Researcher: The target is a fimbrial biogenesis chaperone from Klebsiella pneumoniae, possibly just one domain: MTCLFAPSLAQDRESLFWLNIKTIPSVKKNEVQANTLQLAIKKRLKFIYRPSAVKGLPEENADKLVWKKIGNQIQVTNPTPFYMNFSVITVGGKTFKPTLPEQTYVAPATERLFTIPAGAVGNTISWKIINDYGTSGKEFHSKY

The starting binder is a nanobody: EVQLVESGGGLVQAGGSLRLSCVASGIGAGLNNAAWYRQPPGNERDWVATIWGDSTLYADSVKGRFTVSRDNAKNTLYLQMNSLEPEDTATYYCWDLTRDIWGQGTLVTVSS

Where does it sit?

Modeller: On a patch of the target that includes loop residues Asp12, Arg13, Lys55 and Pro79 to Phe82, with Asn61 and Lys64 in helical structure and Val66, Lys68, Thr77 and Ala109 in strands. Numbering runs sequentially along each chain, without an antibody scheme. All structures and outcomes here are a prediction model's estimates, not measurements.

Researcher: The first trial is L57I, in the binder's CDR2. Leu57 rests against the target's Arg13, Thr80, Pro81 and Ala109. What happens?

Modeller: The variant ranks far lower, with no reliable placement on the target. Isoleucine is just as hydrophobic but branches nearer the backbone, so shape probably matters here.

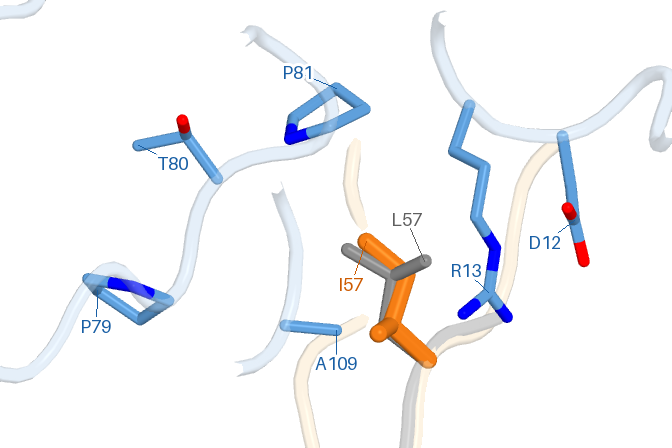
L57I near the target's Arg13, Thr80, Pro81 and Ala109, with the old side chain gray, the new one orange and target residues blue. Each close-up shows one of several predicted models, with close polar atoms joined by dashes; the description keeps to bonds found in a majority of the models.

Researcher: What about W52M with S55H, both in CDR2? Trp52 hydrogen-bonds to the backbone of the target's Lys55 and lies against Asn61, Thr80, Pro81 and Phe82. Ser55 touches the target's Asp12.

Modeller: The pair underperforms badly in silico, and its pose is uncertain. Methionine lacks tryptophan's broad ring and hydrogen-bond donor, while histidine adds bulk. Either could be responsible.

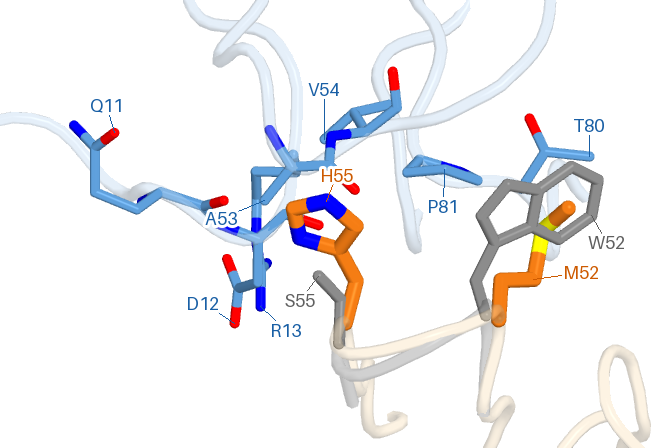
W52M and S55H near the target's Asp12, Thr80 and Pro81.

Researcher: In CDR3, Leu97 leans on the target's Lys64 and hydrogen-bonds to it through its own backbone. How does L97R fare?

Modeller: It is expected to be a much weaker binder, and no clear pose emerges. A positive charge beside that lysine is plausibly unfavorable.

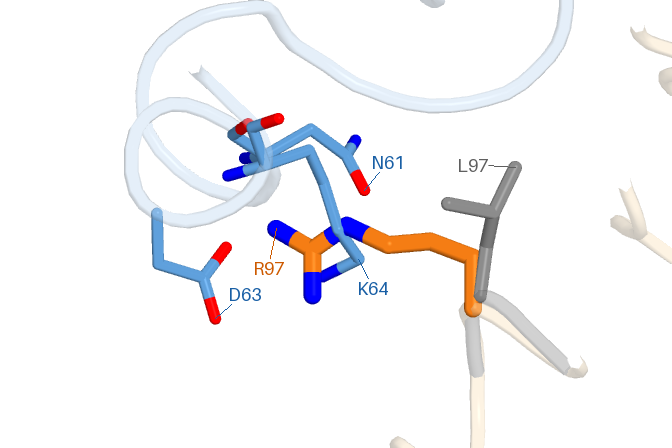
L97R near the target's Asn61, Asp63 and Lys64.

Researcher: And L97F, replacing the same leucine against Lys64?

Modeller: That comes out ahead in the prediction and becomes the parent sequence. Phe97 no longer shows the backbone hydrogen bond, but it keeps contact with Lys64 and also reaches the target's Pro79. The ring likely spans two nonpolar surfaces, the lysine's carbon chain and the proline.

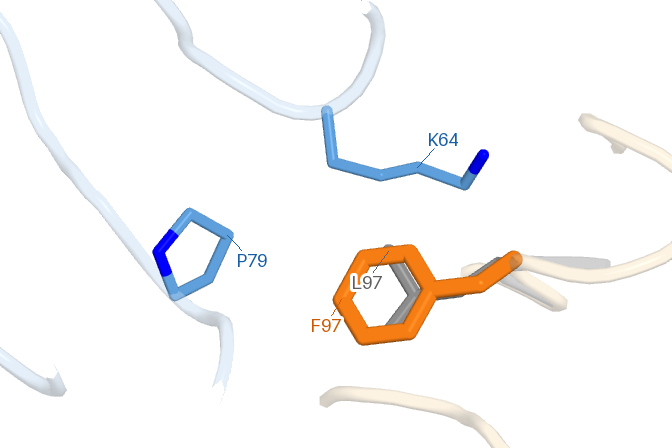
L97F with the target's Lys64 and Pro79.

Researcher: What does S55H do alone, where the binder's serine touches Asp12?

Modeller: It ranks far worse than the parent sequence and has no dependable pose. Histidine may be too large beside that target loop. This could also explain the earlier result with W52M, which therefore says little about methionine.

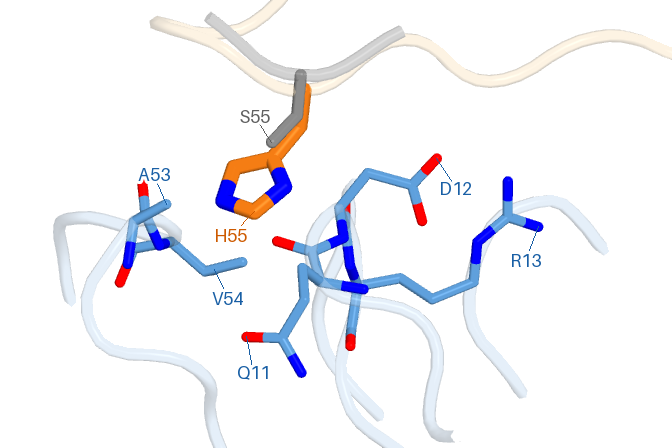
S55H near the target's Gln11, Asp12 and Arg13.

Researcher: Next is T50S with F97S. Thr50, in CDR2, hydrogen-bonds to the backbone of the target's Pro79, and Phe97 covers Lys64 and Pro79.

Modeller: This variant falls far behind in the prediction, without a settled pose. Serine keeps a hydroxyl at position 50 but gives up the ring at 97. I suspect the lost packing, though the two mutations can't be separated.

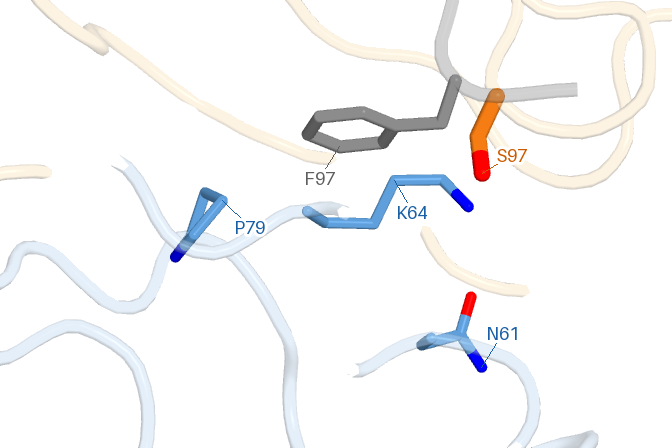
F97S near the target's Asn61, Lys64 and Pro79.

Researcher: How about L57G, at the leucine that meets Arg13, Thr80, Pro81 and Ala109?

Modeller: A much weaker binder is expected, and its position is unresolved. Glycine removes the side chain and may loosen the loop. Together with isoleucine, it suggests that this spot needs filling with a particular shape.

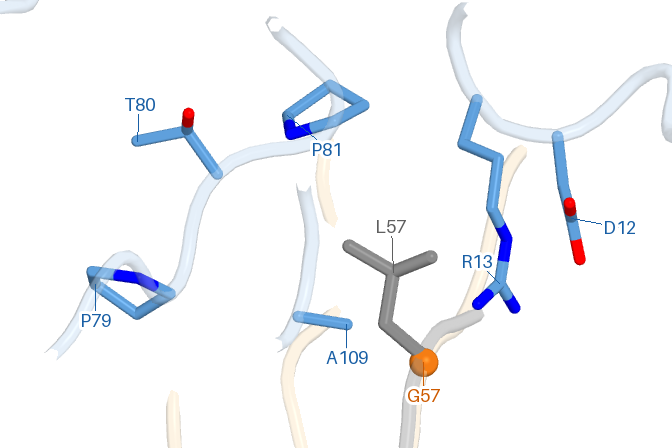
L57G near the target's Arg13, Thr80, Pro81 and Ala109.

Researcher: Suppose W52Y accompanies S55H. These replace the tryptophan bonded to the target's Lys55 backbone and the serine next to Asp12.

Modeller: The combination ranks much lower, with no trustworthy pose. Tyrosine is aromatic and can donate a hydrogen bond, though with different geometry. Since S55H is costly alone, tyrosine's own effect stays unknown.

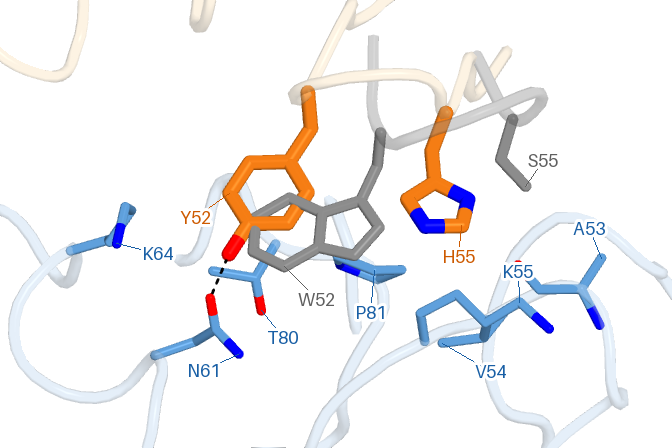
W52Y and S55H with the target's Lys55, Asn61, Thr80 and Pro81.

Researcher: And L57P with F97G? Leu57 sits against the target's Pro81 and its neighbors, and Phe97 against Lys64 and Pro79.

Modeller: They underperform heavily in silico, leaving the docking in doubt. Proline constrains the CDR2 backbone and glycine strips the ring from CDR3, so both contact patches may suffer.

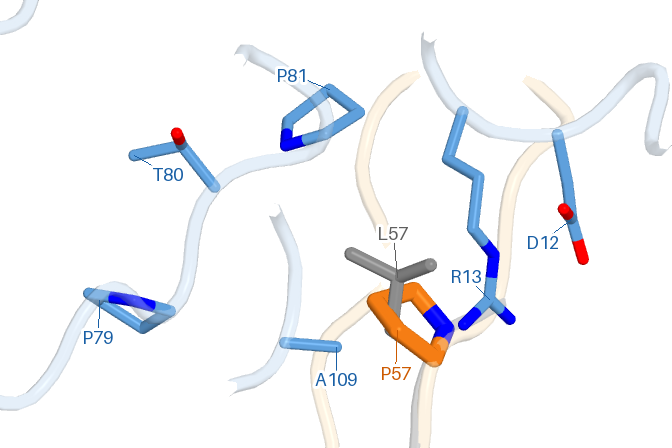
L57P near the target's Arg13, Thr80, Pro81 and Ala109.

Researcher: What about T50V with W52F? Thr50 and Trp52 hydrogen-bond to the target's backbone at Pro79 and Lys55, respectively.

Modeller: The design ranks far worse and lacks a convincing pose. Valine and phenylalanine resemble the originals, but neither side chain can donate a hydrogen bond. That hints that at least one bond matters, although the smaller ring could also contribute.

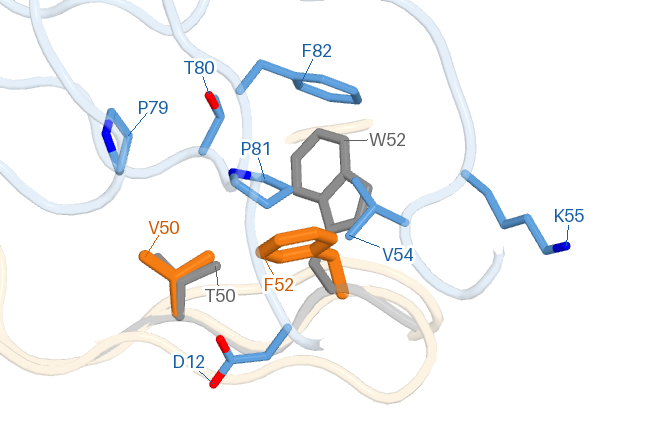
T50V and W52F near the target's Lys55, Pro79, Pro81 and Phe82.

Researcher: Then W52L with S55G, changing the tryptophan that lies on Thr80 to Phe82 and the serine touching Asp12?

Modeller: It comes out well behind in the prediction, and its placement is unreliable. Leucine offers less surface and no side-chain hydrogen bond, while glycine may make CDR2 too flexible. Neither mutation is isolated here.

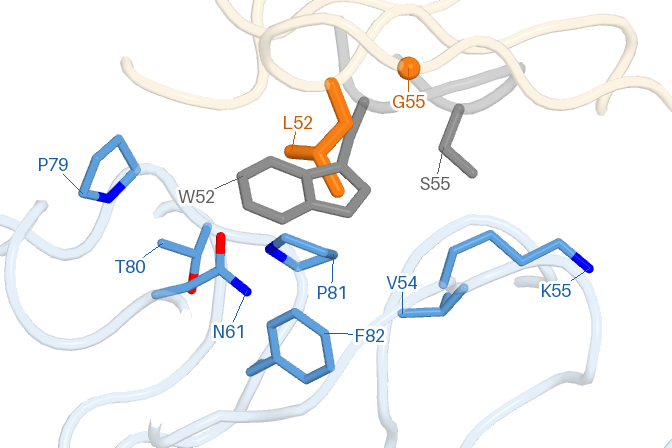
W52L and S55G with the target's Lys55, Pro81 and Phe82.

Researcher: F97Y adds a hydroxyl to the ring that contacts Lys64 and Pro79. What is the result?

Modeller: It ranks far lower, with no firm pose. The parent's contacts don't explain so large a drop. Perhaps the hydroxyl is crowded, or buried without a partner.

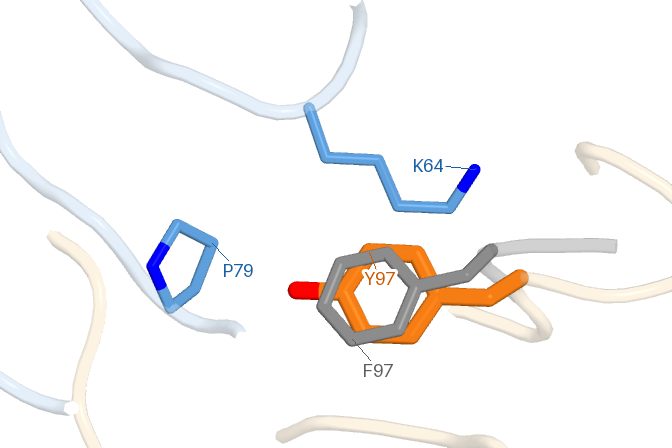
F97Y with the target's Lys64 and Pro79.

Researcher: Consider W52L with L57N. Both original residues touch the target's Thr80 and Pro81.

Modeller: This is predicted to bind much more weakly, in no well-defined orientation. Shrinking one side chain and making the other polar probably erodes their shared hydrophobic cover, though their separate effects are unknown.

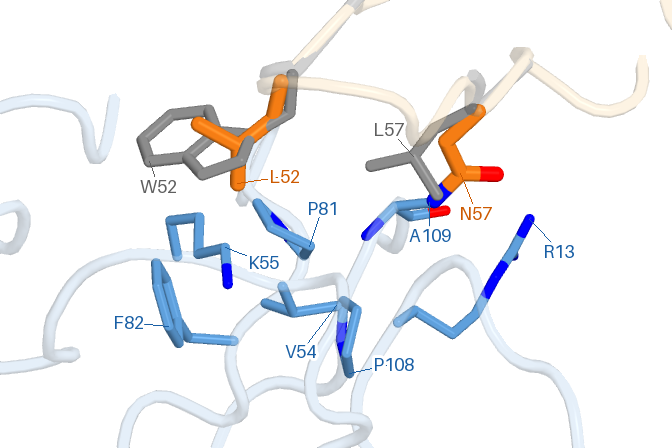
W52L and L57N near the target's Arg13, Lys55, Pro81 and Phe82.

Researcher: What of S55Y with L57I? Ser55 meets Asp12, and Leu57 meets the adjacent Arg13 as well as Thr80, Pro81 and Ala109.

Modeller: The pair ranks much worse, and the pose is doubtful. L57I alone was costly in the starting design and may be enough to explain this. Tyrosine could add crowding, as suspected for histidine.

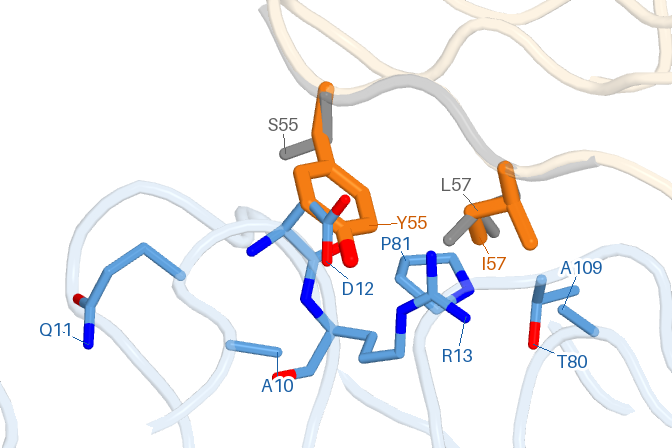
S55Y and L57I near the target's Asp12, Arg13 and Pro81.

Researcher: And S55T with T98D? Ser55 touches Asp12, while Thr98, in CDR3, makes no consistent contact with the target.

Modeller: This outperforms the parent sequence by a wide margin in silico, and both mutations are kept. Thr55 still touches Asp12, and Asp98 has no lasting contact either, so the contacts don't explain the gain. Threonine might steady CDR2, or aspartate might suit a lysine-rich site from a distance, but neither can be credited alone.

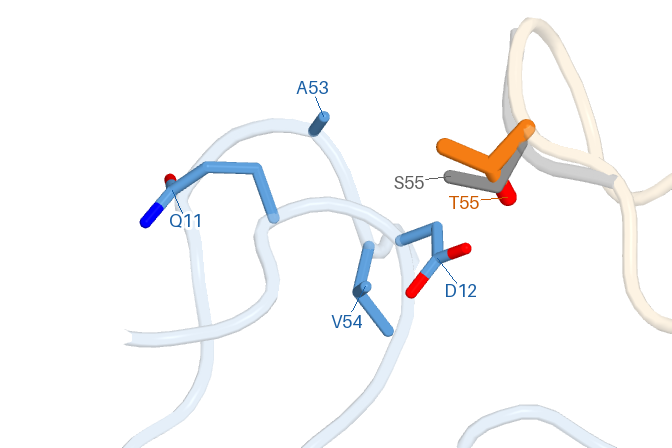
S55T with the target's Gln11, Asp12, Ala53 and Val54.

Researcher: Which design is best overall?

Modeller: The one carrying S55T, L97F and T98D. It ranks far higher than the start and has a confidently predicted interface: EVQLVESGGGLVQAGGSLRLSCVASGIGAGLNNAAWYRQPPGNERDWVATIWGDTTLYADSVKGRFTVSRDNAKNTLYLQMNSLEPEDTATYYCWDFDRDIWGQGTLVTVSS

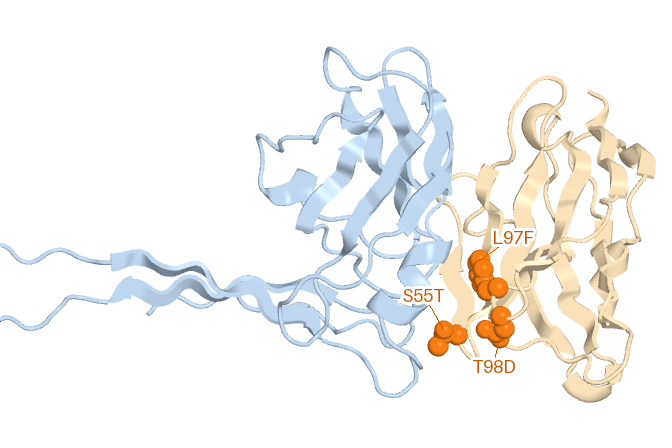
The final complex, with the target pale blue, the binder pale orange and side chains that differ from the start as orange spheres.

Researcher: So what does this target want from a binder?

Modeller: The predictions favor close, largely hydrophobic coverage of its Pro79 to Phe82 loop. The binder supplies this with Trp52, Leu57 and Phe97, whose ring also reaches the target's Lys64. Thr50 and Trp52 add hydrogen bonds to the target's backbone, though neither was mutated alone. Beside the target's Asp12, binder position 55 appears to suit a small side chain with a hydroxyl, and threonine there does best in company with Asp98.

The binder's other contacts are untested by mutation: Asp46 forms a salt bridge with Lys68, Trp47 rests on Thr77, Pro79 and Ala109, and Trp95 lies against Val66.

The predictions disfavor histidine at binder position 55, isoleucine or glycine at 57, and arginine or tyrosine at 97. Even conservative substitutions can be costly on this surface.